The target is an ArsR family transcriptional regulator from Halobacteria.

Target sequence: MSEEVAATSFEACLEALGHVERRRLLLSLLNGTSDEDRAVTLDQLDSDAEDETLKLSMHHVHLPKLEESGFIDANRQEHFVTRGPRFNEIQPLLELLDNNRGQLPDGWV

Starting antibody Fv, numbered sequentially along each chain: VH: QITLKESGPTLVKPTQTLTLTCTVSGFSLTKVRVHWIRQPPGKALEWLGVIGPKGITGYNAAFMSRLTITKDNSKNQVVLTMNNMDPVDTATYYCARDDNVPYSFDYWGQGTLVTVSS VL: DIQMTQSPSSLSASVGDRVTITCKASQDVRNEVAWYQQKPGKAPKLLIYDASNRHTGVPDRFSGSGYGTDFTFTISSLQPEDIATYFCQQDRYYPWTFGQGTKLEIK

Predicted structure:
Amino acid sequence: MSEEVAATSFEACLEALGHVERRRLLLSLLNGTSDEDRAVTLDQLDSDAEDETLKLSMHHVHLPKLEESGFIDANRQEHFVTRGPRFNEIQPLLELLDNNRGQLPDGWV
Amino acid sequence: QITLKESGPTLVKPTQTLTLTCTVSGFSLTKVRVHWIRQPPGKALEWLGVIGPKGITGYNAAFMSRLTITKDNSKNQVVLTMNNMDPVDTATYYCARDDNVPYSFDYWGQGTLVTVSS
Amino acid sequence: DIQMTQSPSSLSASVGDRVTITCKASQDVRNEVAWYQQKPGKAPKLLIYDASNRHTGVPDRFSGSGYGTDFTFTISSLQPEDIATYFCQQDRYYPWTFGQGTKLEIK
Repeated sequence: MSEEVAATSFEACLEALGHVERRRLLLSLLNGTSDEDRAVTLDQLDSDAEDETLKLSMHHVHLPKLEESGFIDANRQEHFVTRGPRFNEIQPLLELLDNNRGQLPDGWV
Repeated sequence: QITLKESGPTLVKPTQTLTLTCTVSGFSLTKVRVHWIRQPPGKALEWLGVIGPKGITGYNAAFMSRLTITKDNSKNQVVLTMNNMDPVDTATYYCARDDNVPYSFDYWGQGTLVTVSS
Repeated sequence: DIQMTQSPSSLSASVGDRVTITCKASQDVRNEVAWYQQKPGKAPKLLIYDASNRHTGVPDRFSGSGYGTDFTFTISSLQPEDIATYFCQQDRYYPWTFGQGTKLEIK
């Protein structure tokens, strides 16, 4: 059994960034919104979803995946998503992407 | 009423391992994050690390190699373990929580002074 | 690491005075600054979060402002019970860092 507590691997960060909706959520937590600088409400996520399939995948695939890696804390009872205990480990890569938008493919977010 | 209280030894010799326990009341460790923060005498506070609702930890890189934070949700305890103590680690050690605003610490323990000397 | 530089390090003022403490971050932290009060022998108490929002139960005389690198904490009319050390904290960038504190005394 592995007992090693290690920093988040680059591969784990890339896996987290491997879907547009996860990139959008992580960037929202990084940059904030006009109402909430560091939290995203579940109502806002549901409102932003284009259809029911996206809404379901956000709640059942994307939020759990980011939470298992420690990048977010999702509290469905309190209706918020916030930065998690390891958000600081993916933050430099998020900032690198955000600062170089002109070099990225259309639709990366 | 929300409370946190640090307990453990107040004197540790260089190279020994420090173990401190934070006992919490008035909230569930399954719902909020708990942090360890220290203040060396005459210096600014230093954030050490955090344990989240699901037991995922995050550490200040400066301490990561010798720092472990664990918890027992049923005992309402968060435990700091810090290896290879040095006199520069002499400080008051606090546990604190955050809730809606990450890393703005709304409740703190009273702190415990740990002295590291021969 | 982001340095949080507080000014002044100590301050003496009279009851009723307006007191201002500043905190400068070494790089842009947006509004992600908190202010704490620590009375002698007591645990720190959160007063202000996200630069300007009062935490629950904090009296109206305490306020904060700022964005980016320059932050201000103000007590509009100093009361005797406000004797304490006050310090800022940024919580945008790892590791989260604190100002060295401002010790406030009443004349």

All structures and binding effects described here are computed predictions, not measurements.

What happens when the starting design, our first reference, takes the mutation VL E32A in CDR-L1?

Prediction: A large loss. VL Glu32 lies against target Arg38 and forms salt bridges with both Arg38 and Arg83. With alanine, no reliable binding arrangement emerges, which suggests that the complex leans heavily on an acid between these arginines.

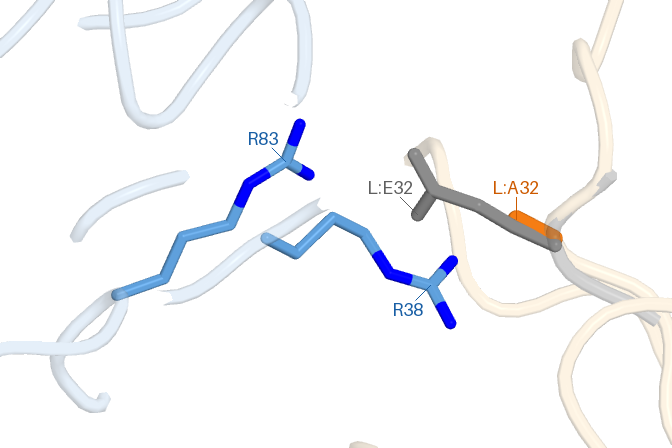
VL E32A, with the old side chain in gray, the new one in orange, and target Arg38 and Arg83 in blue. Each close-up shows one of several predicted models, with close polar atoms joined by dashes; the text counts only contacts that most of the models share.

How does VH P53K, in CDR-H2, compare with the reference?

Prediction: About level. VH Pro53 only grazes target Asp73, whereas lysine hydrogen-bonds to target Asn75, and VH Asn100 adds a bond to target Thr82. The extra bonds bring no net benefit, so proline stays.

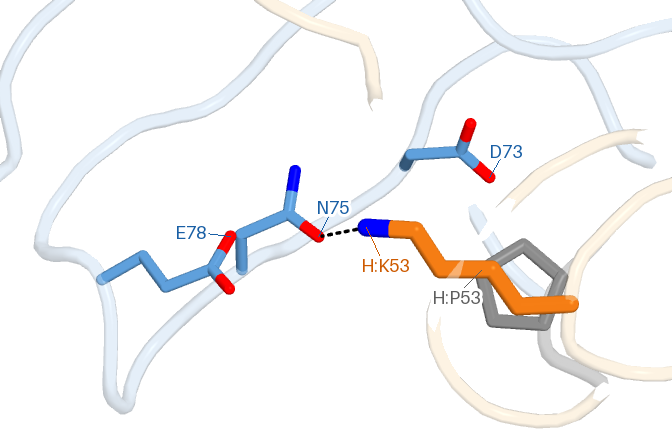
VH P53K beside target Asp73, Asn75 and Glu78.

What about a longer polar side chain in CDR-H3, with VH S104Q?

Prediction: Essentially no change. VH Ser104 hardly reaches target Arg38, and glutamine finds no lasting partner. Neither seems to contribute much, and the candidate is set aside.

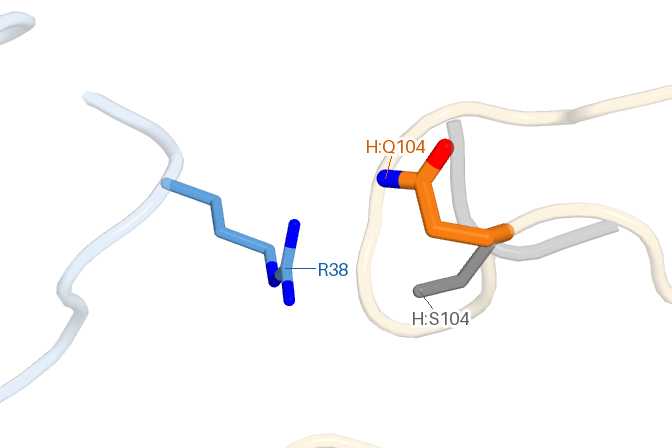
VH S104Q near target Arg38.

What does VH K31H do in CDR-H1?

Prediction: It brings a gain, and this candidate becomes the reference. VH Lys31 hydrogen-bonds to target Gln77; histidine keeps that bond and also rests against the glutamine. The ring may offer a better packing surface than flexible lysine. Elsewhere, framework residue VH Met64 loses its contact with target Ala7.

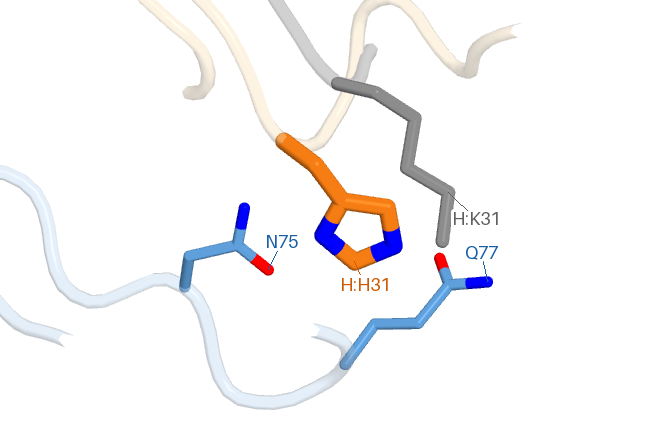
VH K31H with target Asn75 and Gln77.

Two positions along, how does VH R33Y fare?

Prediction: The loss is large. VH Arg33 makes a salt bridge with target Asp73 and hydrogen-bonds to target Thr82 and the backbone of Arg83. The tyrosine candidate cannot be placed on the target with confidence, probably because a neutral ring replaces neither arginine's charge nor its fan of hydrogen-bond donors.

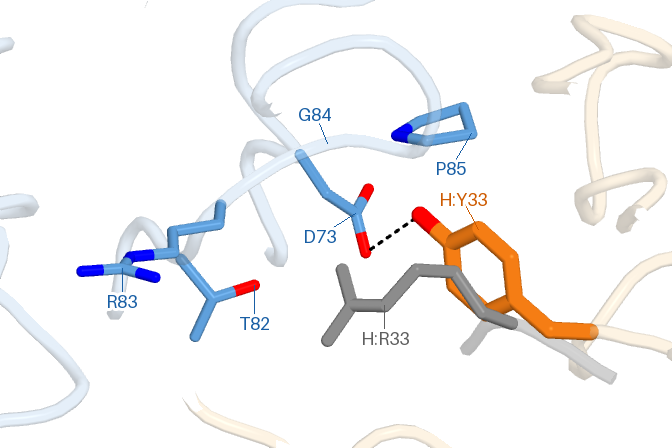
VH R33Y among target Asp73, Thr82 and Arg83.

With VH His31 in place, what is the effect of VL E32A?

Prediction: A loss. This time the complex can be modelled, and alanine only brushes target Arg38. The glutamate's salt bridges to target Arg38 and Arg83 are gone, which likely accounts for the cost.

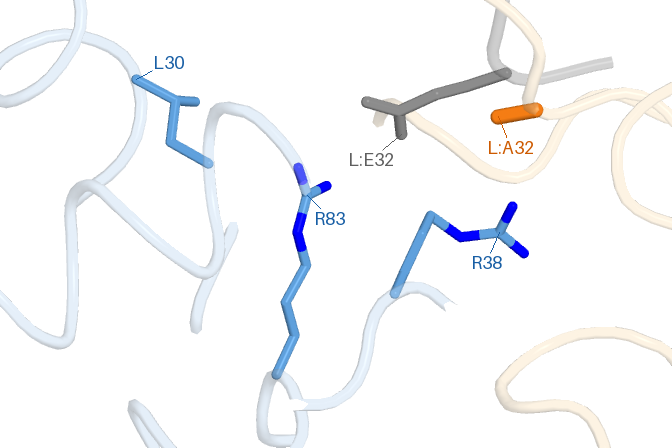
VL E32A with target Leu30, Arg38 and Arg83.

What if an acid in CDR-L3 becomes its amide, through VL D91N?

Prediction: A gain, carried forward into the reference. The salt bridge from VL Asp91 to target Arg38 becomes a hydrogen bond from asparagine, and the backbone of VH Pro102 picks up a bond to the same arginine. Since VL Glu32 and VL Asp50 already pair with Arg38, a neutral partner may suit it better than another crowded negative charge.

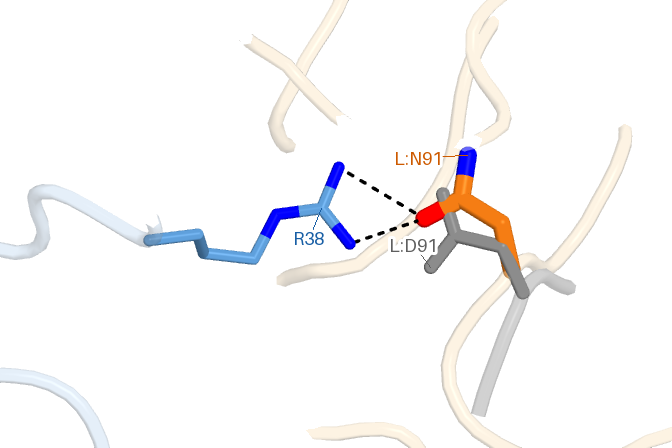
VL D91N next to target Arg38.

Next door, what follows from VL R92H?

Prediction: A loss follows. VL Arg92 hydrogen-bonds to the backbone of target Leu30, although it sits near the like charge of target Arg83. Histidine avoids that pairing, keeps the backbone bond to target Gln91 and bonds to target Glu95, but gives up Leu30. Arginine's reach appears to be worth more than relief from repulsion.

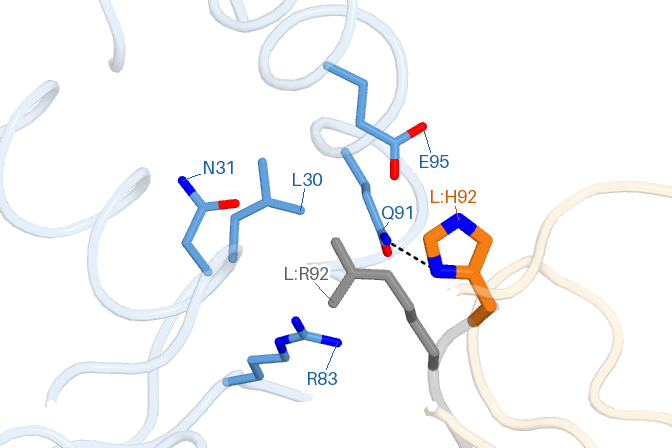
VL R92H amid target Leu30, Arg83, Gln91 and Glu95.

How does the same loop respond to VL Y94I?

Prediction: With a large loss. Tyrosine and isoleucine both lie against target Asn88, and VH Tyr103 even adds packing with target Arg83, so the contacts do not explain the result. A branched, wholly nonpolar side chain may be a poor neighbor for the target's amide.

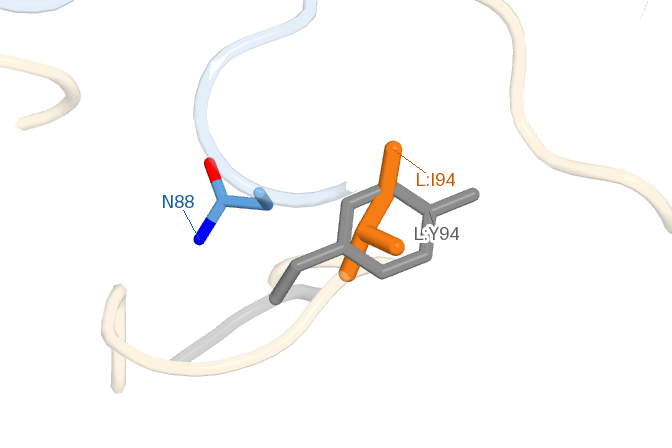
VL Y94I beside target Asn88.

What comes of placing a charge in CDR-H3 with VH N100D?

Prediction: This candidate shows a loss. Asparagine and aspartate both press against target Phe80. Their shapes are nearly identical, so charge is the likely cause: a carboxylate is costly to shield from water beside an aromatic ring.

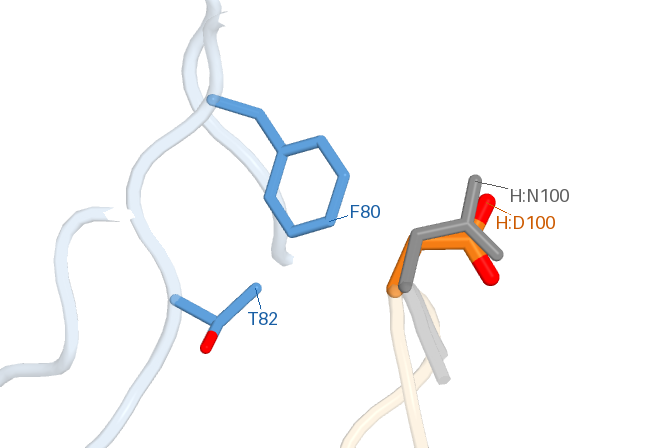
VH N100D with target Phe80 and Thr82.

Now that the reference carries VL Asn91, where does VL E32A land?

Prediction: Again at a loss. Alanine forfeits the salt bridges to target Arg38 and Arg83, keeping only a faint touch on Arg38. VL Arg30 also loses its hydrogen bond to the backbone of target Asn31, so the glutamate may help position the surrounding loop.

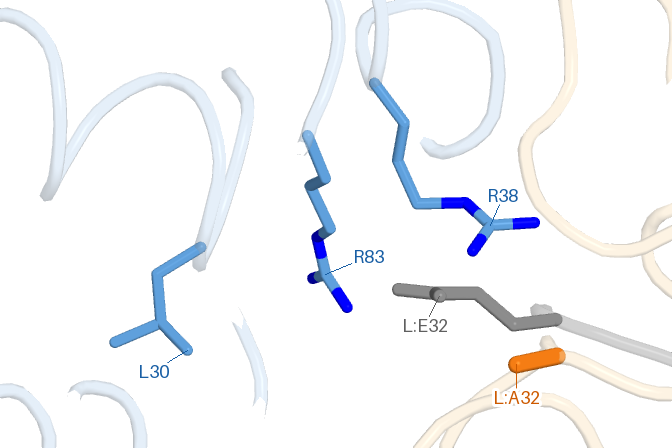
VL E32A near target Leu30, Arg38 and Arg83.

What happens when VL R30G removes that nearby side chain?

Prediction: The mutation produces a loss. VL Arg30 reaches the backbone of target Asn31, while glycine makes no sustained contact. The missing hydrogen bond is the simplest explanation, though a more flexible CDR-L1 could contribute.

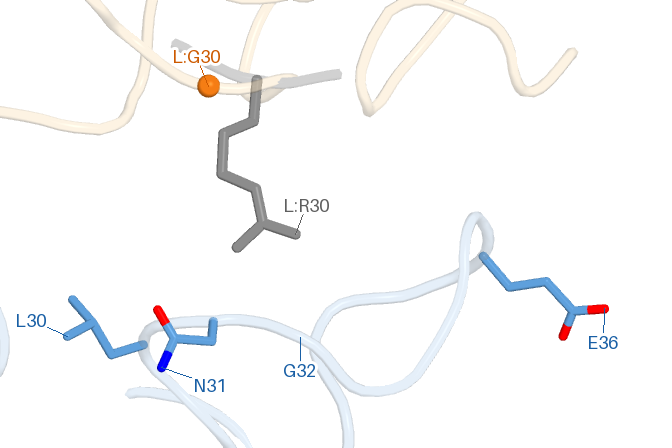
VL R30G with target Leu30, Asn31, Gly32 and Glu36.

Back in CDR-L3, how does VL Y94Q compare?

Prediction: A gain, and glutamine joins the reference. Like tyrosine, it packs against target Asn88, while VH Ile56 slips away from target Glu68. These contacts offer no clear reason. Taken with the isoleucine candidate, the result suggests that a slender, polar side chain suits this spot.

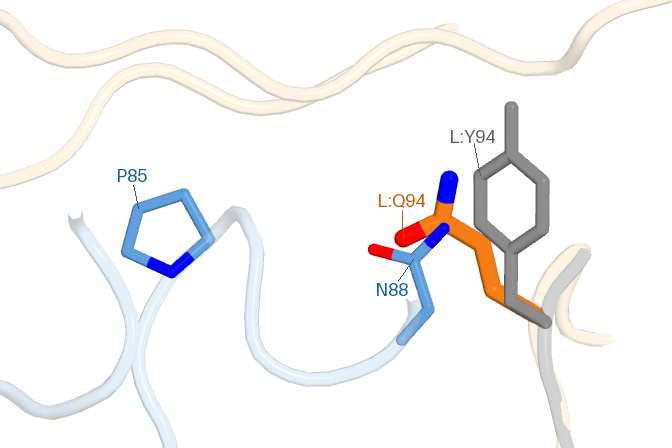
VL Y94Q beside target Asn88.

What does an acid do in CDR-H2, as in VH I56E?

Prediction: It causes a large loss. VH Ile56 rests on target Gly70 and Arg86. Glutamate keeps the Gly70 contact and forms a salt bridge with Arg86, and VL Gln94 adds a hydrogen bond to target Asn88. These apparently cannot repay the lost nonpolar packing, and nearby target Glu67 and Glu68 may repel the new charge.

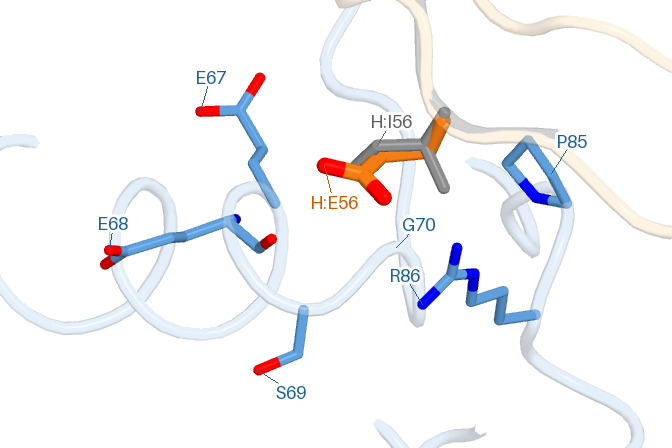
VH I56E among target Glu67, Glu68, Gly70 and Arg86.

What if VH H31K returns lysine to CDR-H1?

Prediction: A loss, so histidine stays. Here both residues pack against target Gln77 and hydrogen-bond to it, but only VH His31 makes a backbone hydrogen bond to target Asn75. The side chain may therefore matter partly through how it seats the main chain.

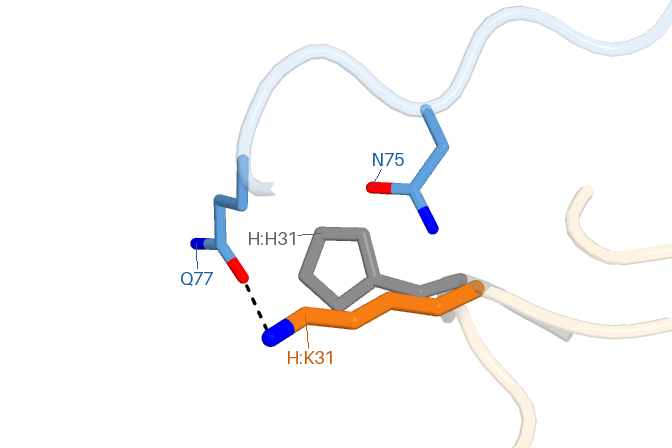
VH H31K with target Asn75 and Gln77.

How does the pair VH V32Y+D99G, spanning CDR-H1 and CDR-H3, perform?

Prediction: Together they yield a gain, and both enter the reference. VH Val32 has no regular target partner, whereas tyrosine lightly touches target Asn75, Glu78 and Phe80. VH Asp99 skims target Asn75 and Thr82, and glycine skims Phe80 and Thr82. VH Ile56 also regains its packing with target Glu68. The ring may fill space, or removing an acid may suit this acidic neighborhood, but neither mutation is tested alone, so neither can take the credit.

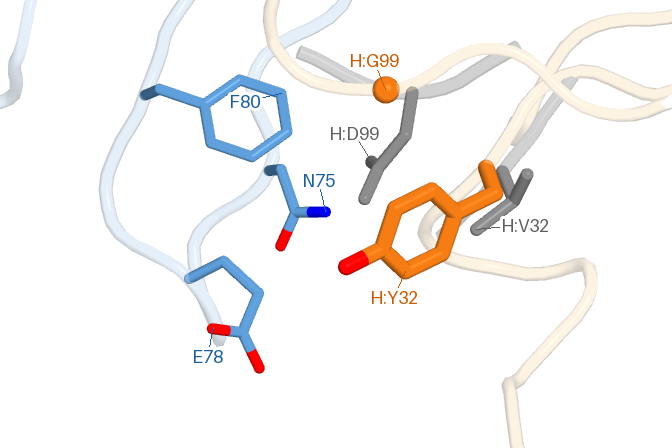
VH V32Y+D99G near target Asn75, Glu78 and Phe80.

What changes when VH H31N swaps the ring for an amide?

Prediction: Neither gain nor loss, and the reference stands. Asparagine preserves histidine's backbone bond and packing with target Asn75, as well as the hydrogen bond to target Gln77. Only the packing against Gln77 disappears, so a ring seems dispensable in this setting.

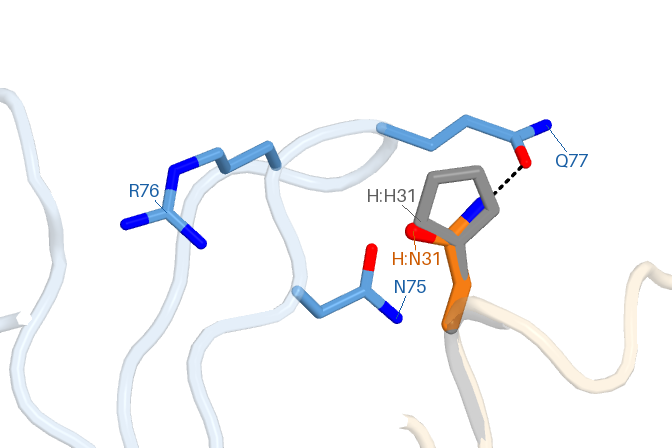
VH H31N with target Asn75, Arg76 and Gln77.

The best candidate overall combines VH K31H+V32Y+D99G with VL D91N+Y94Q. It shows a large predicted gain over the starting design, and its interface is modelled with confidence.

Its sequence: VH: QITLKESGPTLVKPTQTLTLTCTVSGFSLTHYRVHWIRQPPGKALEWLGVIGPKGITGYNAAFMSRLTITKDNSKNQVVLTMNNMDPVDTATYYCARDGNVPYSFDYWGQGTLVTVSS VL: DIQMTQSPSSLSASVGDRVTITCKASQDVRNEVAWYQQKPGKAPKLLIYDASNRHTGVPDRFSGSGYGTDFTFTISSLQPEDIATYFCQQNRYQPWTFGQGTKLEIK

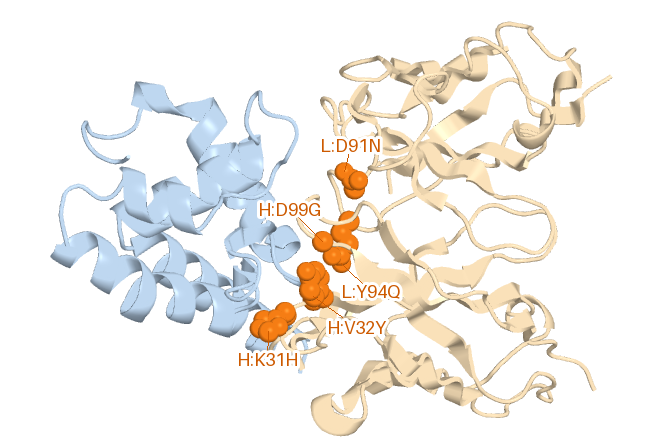
The final complex, with the target in pale blue, the binder in pale orange and the side chains that differ from the start as orange spheres.

So what does this target want from a binder? The predictions favor two charged anchors: an acid at VL position 32 for target Arg38 and Arg83, and arginine at VH position 33 for target Asp73. Around target Arg38, they prefer neutral VL Asn91 alongside the acids VL Glu32 and Asp50. They also favor the long side chains of VL Arg30 and Arg92, which reach the target backbone at Asn31 and Leu30.

Against the target's amides, polar residues do best: histidine or asparagine at VH position 31 for Asn75 and Gln77, and glutamine at VL position 94 for Asn88. Nonpolar VH Ile56 and neutral VH Asn100 supply packing, while VH Tyr32 and Gly99 are supported only as a pair.

The predictions argue against removing either anchor, shortening those two VL arginines, placing isoleucine at VL position 94, or putting an acid at VH position 56 or 100, even where a new salt bridge is on offer.